# Mutating a minibinder against an LptE family protein

The target is an LptE family protein from an Acidobacteriota bacterium.

Target sequence: MTFRLTLASLVFLSGCGYALVGHSNFLNPSIRTIQVPAFVNRTTRVELEQRVTQSVADEFVSRGRLKLVSAPNDADVILKGSIDSFGIFPVAFNAQGRATQYQISITANIELLDHRNEDKVLWKNDQYRFTENYQVNLDSTDAFDQETRAIQDIAVRFAETLVTNLLEGF

Starting binder sequence: SPELMRKIAEINEQYEKQRVGLMAQHMAHLQVEQGHLADKPGELGEEERERKMAEFMKNMERHKRRQLEYLDRTKAQKLREL

All structures and binding effects here are model predictions, and experiments might show something different.

## Design 1: G35A and E55S

Binder Gly35, in helix 1, makes no lasting contact with the target, while Glu55, in helix 2, grazes target Thr141. The predicted annotation for this pair is affinity-enhancing.

Neither new residue touches the target steadily. Elsewhere, binder Gln18 settles against target Thr44, and binder Lys40 no longer sits near the like-charged target Arg98. Alanine favors a helix more than glycine does, so a steadier helix 1 may contribute. This becomes the working design.

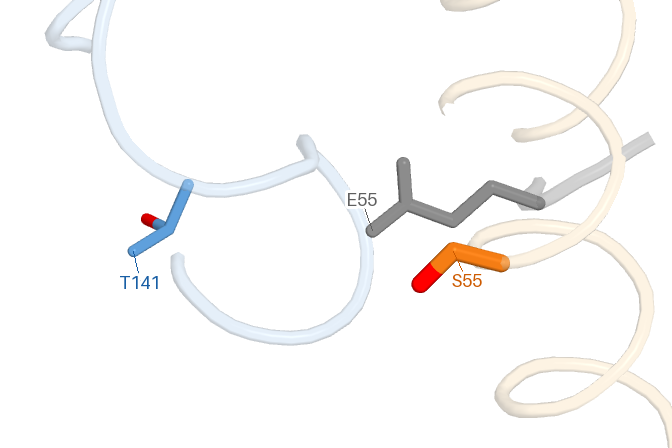
E55S beside target Thr141, with the old side chain gray, the new one orange and the target blue. The close-ups each come from a single predicted structure, whose polar contacts are dashed; the text counts only contacts that most of the models share.

## Design 2: Q25R, H29N and H63Y

Binder Gln25 hydrogen-bonds to the backbone of target Thr44 and rests against Arg45. Binder His29 and His63 both contact target Phe144 and hydrogen-bond to target Glu147 and Asp145, respectively. If tested, this design should come out far behind the working design.

No reliable binding arrangement emerges. Replacing two of Phe144's partners at once is a plausible cause, although the mutations' effects cannot be separated here.

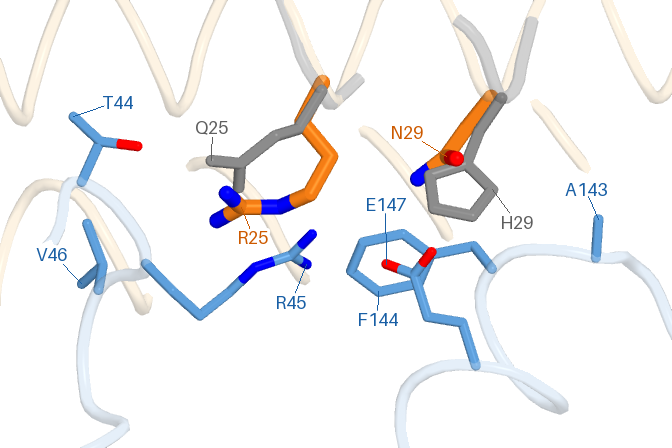
H29N and Q25R overlaid on the earlier pose, near target Thr44, Arg45, Phe144 and Glu147.

## Design 3: P2E and E33Y

Binder Pro2 and Glu33 both belong to helix 1, and neither keeps in contact with the target. The short version for this pair: much worse binding is expected.

The binder cannot be placed with confidence. The old contacts do not explain why, though a bulky tyrosine may need room that glutamate does not.

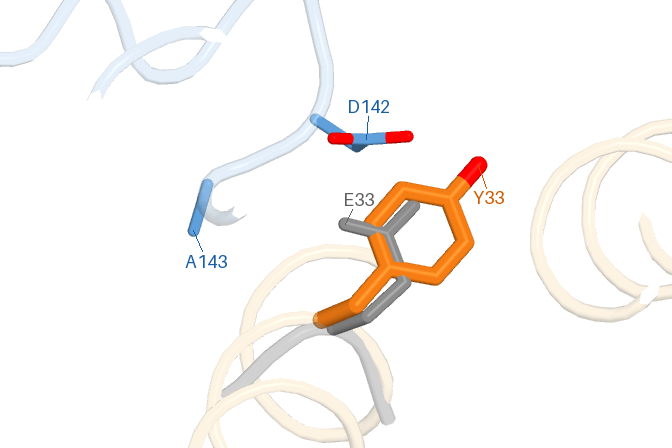
E33Y overlaid on the earlier pose, with target Asp142 and Ala143.

## Design 4: P2E, Q25R and S55E

Binder Pro2 and Ser55 have no regular target partners, while Gln25 bonds to the backbone of target Thr44 and leans on Arg45. In this binder, the three mutations are predicted to boost binding.

Arg25 keeps both contacts and adds a hydrogen bond to target Thr44, which may outweigh its closeness to the positive Arg45. The restored Glu55 brushes target Thr141, and binder Lys40 is again near target Arg98. Since P2E and Q25R are tolerated here, suspicion in designs 2 and 3 shifts to their companions. The working design now carries P2E, Q25R and G35A.

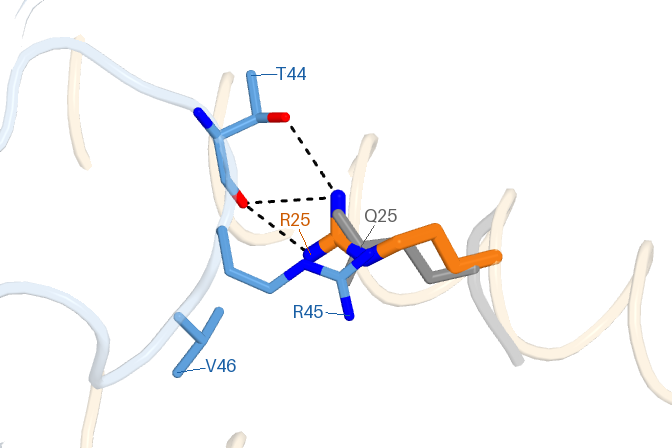
Q25R with target Thr44, Arg45 and Val46.

## Design 5: Q14Y, F56D and L71S

Binder Gln14 hydrogen-bonds to the target backbone at Asn41 and Thr43. On binder helix 2, Phe56 lies against target Phe144 and Leu71 against target Val46. Computed scoring places this design far below the working design.

No dependable complex is predicted. Aspartate and serine are poor substitutes for large hydrophobic side chains, and tyrosine cannot copy glutamine's amide bonds, so any of the three could be responsible.

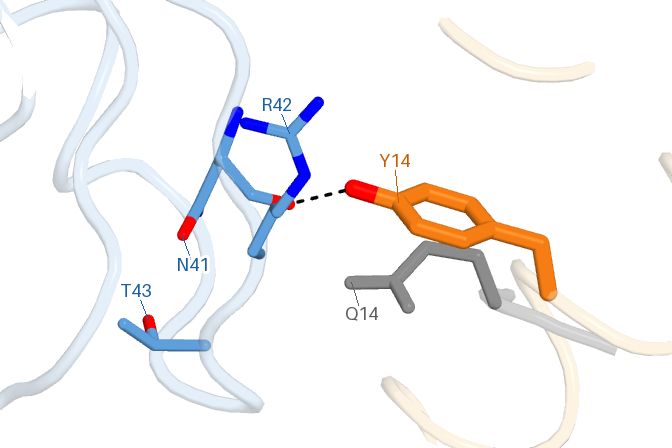
Q14Y with target Asn41, Arg42 and Thr43.

## Design 6: K40R, E55K and F56Y

Lys40, in the binder's loop, is near target Arg98. Binder Glu55 skims target Thr141, and binder Phe56 presses on target Phe144. Versus the working design, this combination is predicted to bind worse.

Arg40 still faces a like charge, and Lys55 still skims Thr141. Tyr56 only grazes target Thr141, Ala143 and Phe144. Looser aromatic packing may cost more than is gained from a new hydrogen bond between binder Asn59 and target Asp142 and a salt bridge between binder Arg62 and target Asp145.

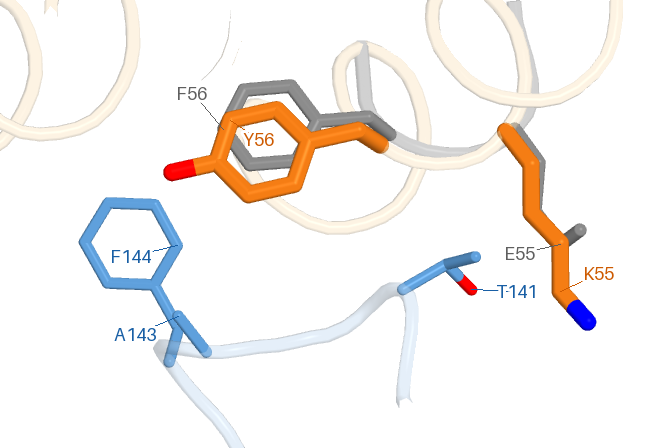
F56Y and E55K with target Thr141, Ala143 and Phe144.

## Design 7: R25Q, H29Q and H63Y

Binder Arg25 bonds to target Thr44 and lies along Arg45, while binder His29 and His63 meet target Phe144. If tested, these mutations are expected to finish well behind the working design.

The prediction settles on no clear pose. Glutamine at position 25 is compatible with docking in the starting binder, so the histidine replacements are the likelier cause.

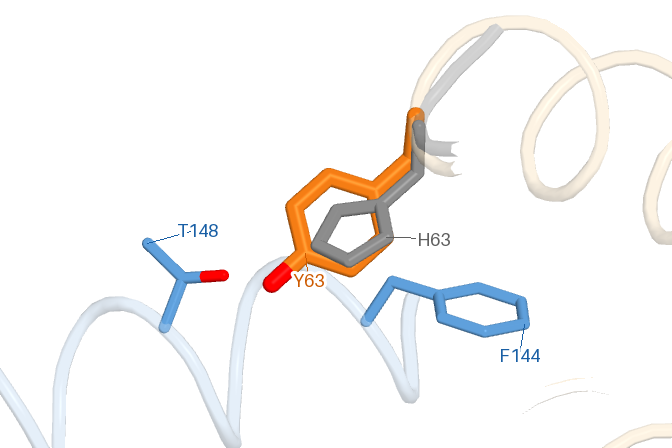
H63Y overlaid on the earlier pose, with target Phe144 and Thr148.

## Design 8: Q14L, E55S and Y70A

Binder Gln14 bonds to the backbone of target Asn41 and Thr43, and binder Glu55 lightly touches target Thr141. Binder Tyr70 spans target Val46, Glu47, Glu49 and Gln50, hydrogen-bonding to Glu49. In short, the prediction is much worse binding.

The binder's placement becomes uncertain. Leucine's side chain cannot form hydrogen bonds and alanine cannot cover a tyrosine's footprint, so two anchors are probably lost. E55S, tolerated in design 1, is less suspect.

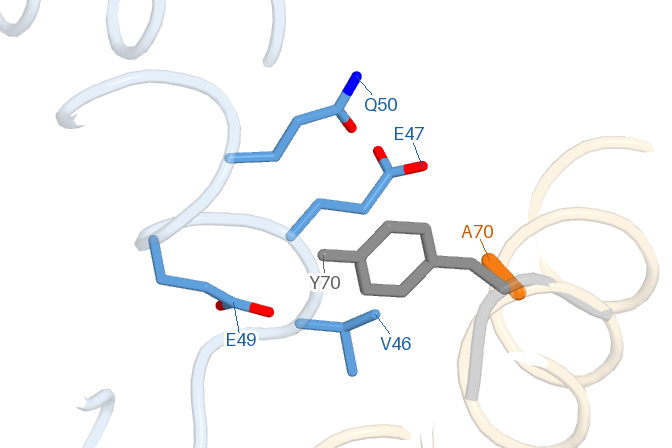
Y70A overlaid on the earlier pose, with target Val46, Glu47, Glu49 and Gln50.

## Design 9: V32R

Binder Val32, in helix 1, has no persistent target contact. In this binder, V32R sharply reduces predicted binding.

No convincing pose remains, and here a single mutation is responsible. Lost contacts cannot account for it. A long, positive side chain may crowd the edge of the interface or repel target Arg98, which binder His36 contacts one helical turn away.

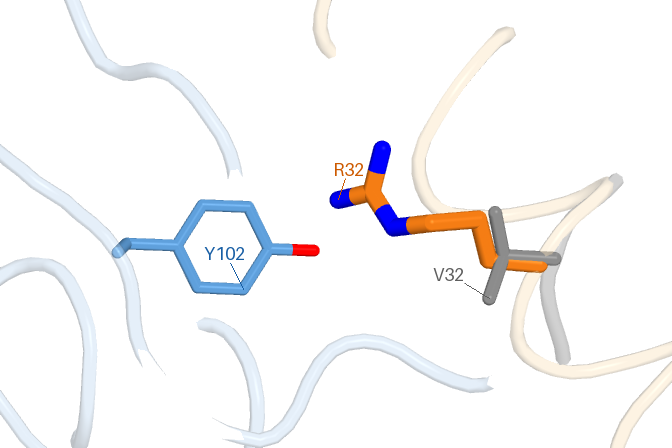
V32R overlaid on the earlier pose, with target Tyr102.

## Design 10: G21N and K52R

Binder Gly21, in helix 1, just reaches target Thr44, and binder Lys52, in helix 2, just reaches target Thr141. Scoring of the modelled complex puts this pair below the working design.

Asn21 nestles against Thr44 and hydrogen-bonds to it, Arg52 rests on Thr141, and binder Lys40 is no longer near target Arg98. However, binder Arg25 loses its hydrogen bonds to Thr44. Asn21 may compete for the same partner, so that a new contact displaces more useful ones.

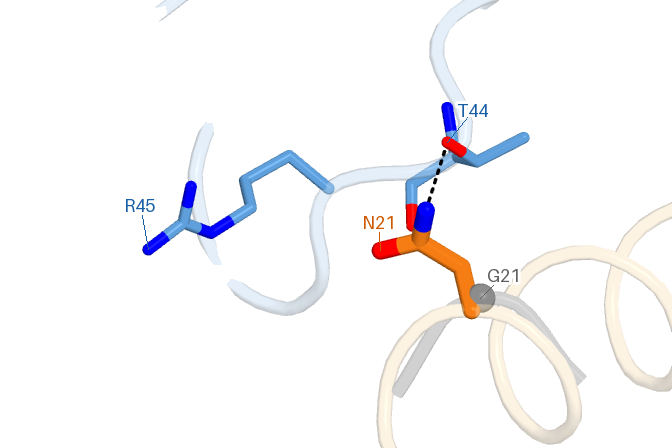
G21N with target Thr44 and Arg45.

## Design 11: G21S and H63Y

Binder Gly21 brushes target Thr44, and binder His63 sits against target Phe144. Versus the working design, this pair is expected to bind far worse.

The complex has no trustworthy geometry. Binder His29 is intact this time, which points toward H63Y: tyrosine may be too long for the space beside Phe144. A contribution from Ser21 remains possible.

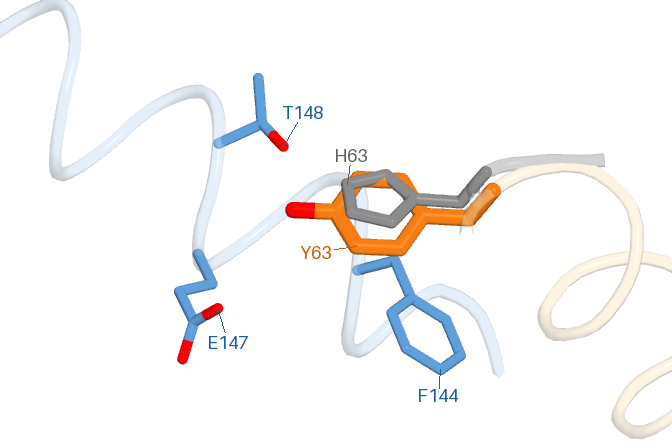
H63Y overlaid on the earlier pose, with target Phe144, Glu147 and Thr148.

## Design 12: R25E and H63Y

Binder Arg25 bonds to target Thr44 next to the positive Arg45, and binder His63 contacts target Phe144. The computed annotation for this pair is strongly affinity-reducing.

Glutamate could in principle pair with Arg45, yet no reliable pose appears. H63Y has now accompanied this result in four designs with different partners, making it the leading suspect even though it is not tested alone.

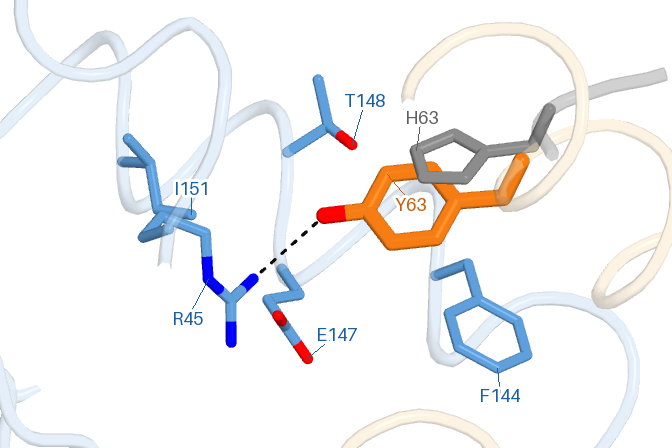
H63Y with target Arg45, Phe144, Glu147, Thr148 and Ile151.

## Design 13: Q14D, G21Q and Y70N

Binder Gln14 bonds to the target backbone at Asn41 and Thr43, and binder Gly21 skims target Thr44. Binder Tyr70 covers target Val46, Glu47, Glu49 and Gln50. If tested, this design should trail the working design by a wide margin.

Docking is left unresolved. Aspartate lacks glutamine's hydrogen-bond donor, Gln21 adds bulk near Thr44, and asparagine lacks tyrosine's broad ring. Each could loosen the hold on this stretch of the target.

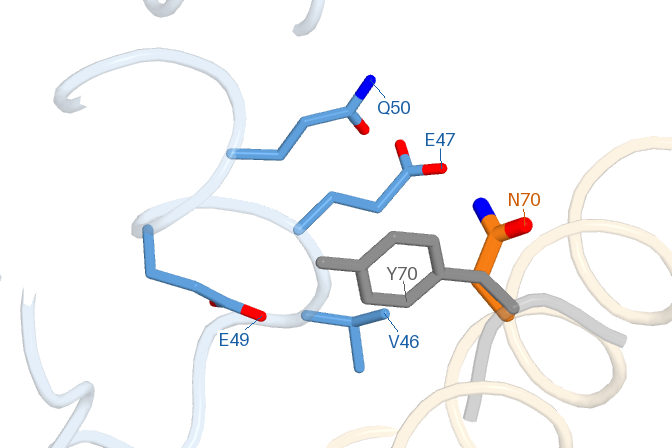
Y70N overlaid on the earlier pose, with target Val46, Glu47, Glu49 and Gln50.

## Design 14: F56R

The ring of binder Phe56 lies against target Phe144. The short version for F56R: far worse predicted binding.

This mutation alone leaves the binder without a dependable pose. A flexible, charged side chain probably cannot replace the nonpolar contact. The designs containing aspartate or tyrosine here fit the same reading, that this site disfavors added polarity.

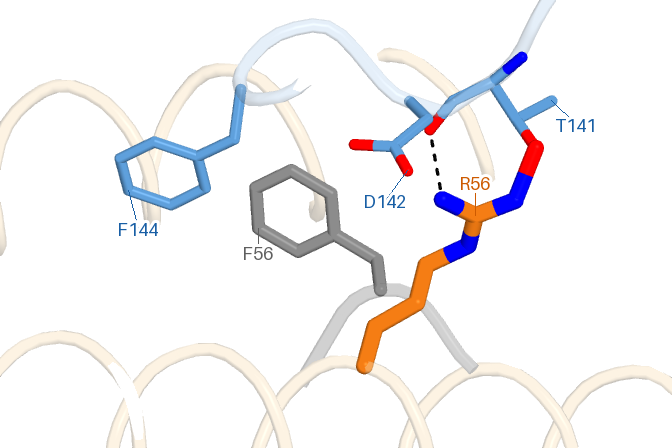
F56R with target Thr141, Asp142 and Phe144.

## Design 15: H26I

Binder His26, in helix 1, is another of the residues resting on target Phe144. In this binder, H26I is predicted to boost binding.

Ile26 touches Phe144 only lightly, while binder Gln67 gains a hydrogen bond to target Glu47. Direct contact at position 26 therefore does not explain the gain. Hydrophobic isoleucine may instead adjust how the binder's helices sit together, improving the fit elsewhere. H26I joins the working design.

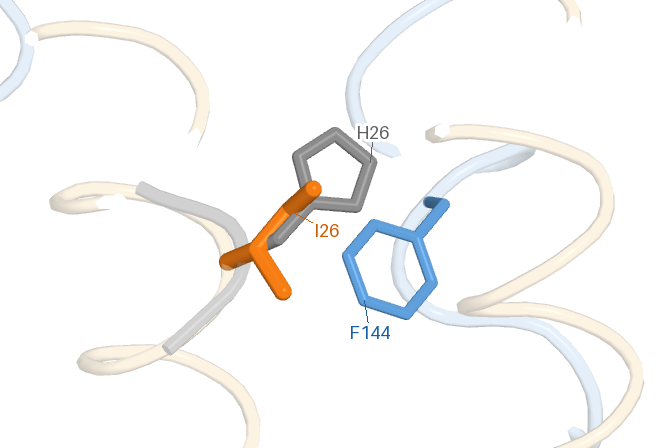
H26I with target Phe144.

## Design 16: E13R, V32R and K75H

Binder Glu13, in helix 1, and Lys75, in helix 2, have no stable target partners, while Val32 now grazes target Arg98. Computed scoring ranks this set far below the working design.

The binder adopts a different pose, with His75 against target Pro90 and neither new arginine in steady contact. V32R is damaging alone in design 9 and is the likeliest cause, perhaps through repulsion from Arg98.

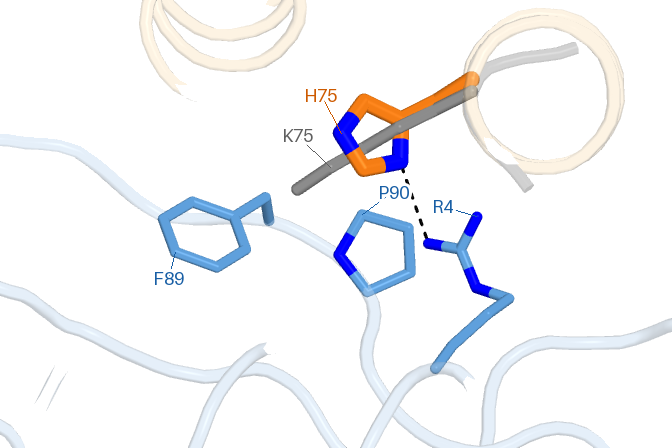
K75H with target Arg4, Phe89 and Pro90, the old binder overlaid on the new pose.

## Design 17: H29W, E55D and M60L

Binder His29 and Met60 both contact target Phe144, and His29 also hydrogen-bonds to target Glu147. Binder Glu55 rests on target Thr141. Versus the working design, this trio is modelled as binding worse.

All three replacements keep their packing partners, but Trp29 lies against Glu147 without the hydrogen bond. Binder Arg25 also loses a bond to target Thr44, and binder Asn59 loses its packing with target Asp142. These losses may explain the decline, though no single mutation can be blamed.

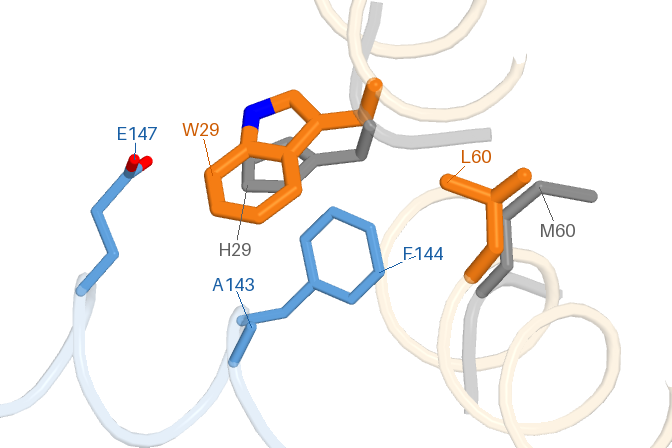
H29W and M60L with target Ala143, Phe144 and Glu147.

## Design 18: V32M, R62A and L71R

Binder Val32 brushes target Arg98, binder Arg62 forms a salt bridge with target Asp142, and binder Leu71 covers target Val46. The predicted annotation for this set is strongly affinity-reducing.

No credible pose is found. Alanine cannot keep the salt bridge, arginine brings charge to a hydrophobic contact, and methionine lengthens a side chain at a sensitive position. Any or all may matter.

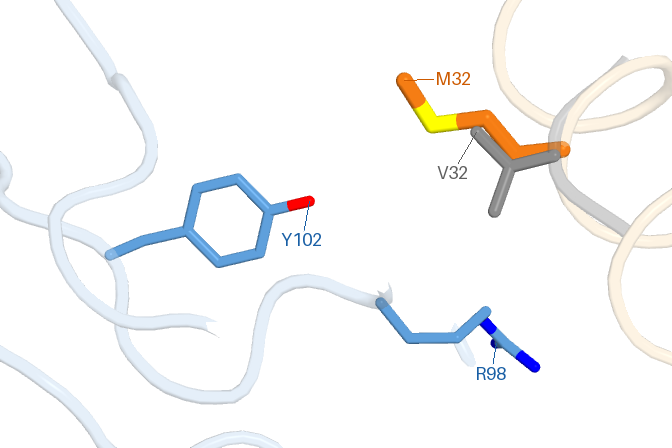
V32M overlaid on the earlier pose, with target Arg98 and Tyr102.

## The resulting binder

The best overall is design 15, which carries P2E, Q25R, H26I and G35A. It is predicted to bind far better than the starting binder, and its interface is modelled with confidence. Of its four mutations, only H26I is tested alone.

Final sequence: SEELMRKIAEINEQYEKQRVGLMARIMAHLQVEQAHLADKPGELGEEERERKMAEFMKNMERHKRRQLEYLDRTKAQKLREL

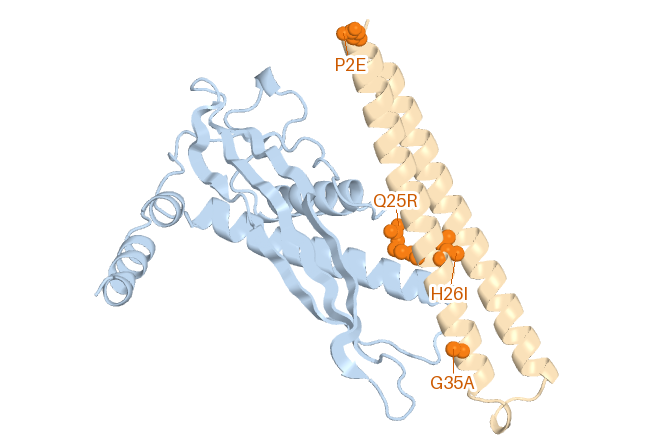
The whole final complex, with the target pale blue, the binder pale orange and the side chains that differ from the start as orange spheres.

## What this target wants from a binder

The predictions favor a close-fitting cradle around target Phe144, built from nonpolar Phe56 and Met60 and the compact rings of His29 and His63 on the binder, with His29 also bonding to target Glu147. Isoleucine is preferred to histidine at nearby binder position 26. Polar binder residues line the rim: Glu55 and Asn59 meet target Thr141, Arg62 pairs with target Asp142, and His36 bonds to target Arg98.

Along the target loop from Asn41 to Arg45, the predictions favor long hydrogen-bonding side chains, namely binder Gln14, Gln18 and Arg25. Next to that stretch, binder Gln67, aromatic Tyr70 and hydrophobic Leu71 cover target Val46, with Gln67 bonding to target Glu47 and Tyr70 to target Glu49.

The clearest mutations to avoid are arginines at binder positions 32 and 56. With less certainty, since they come in combinations, the predictions also disfavor tyrosine at 33, 56 or 63, larger residues in place of Gly21, and replacements for Gln14, His29, Tyr70 or Leu71.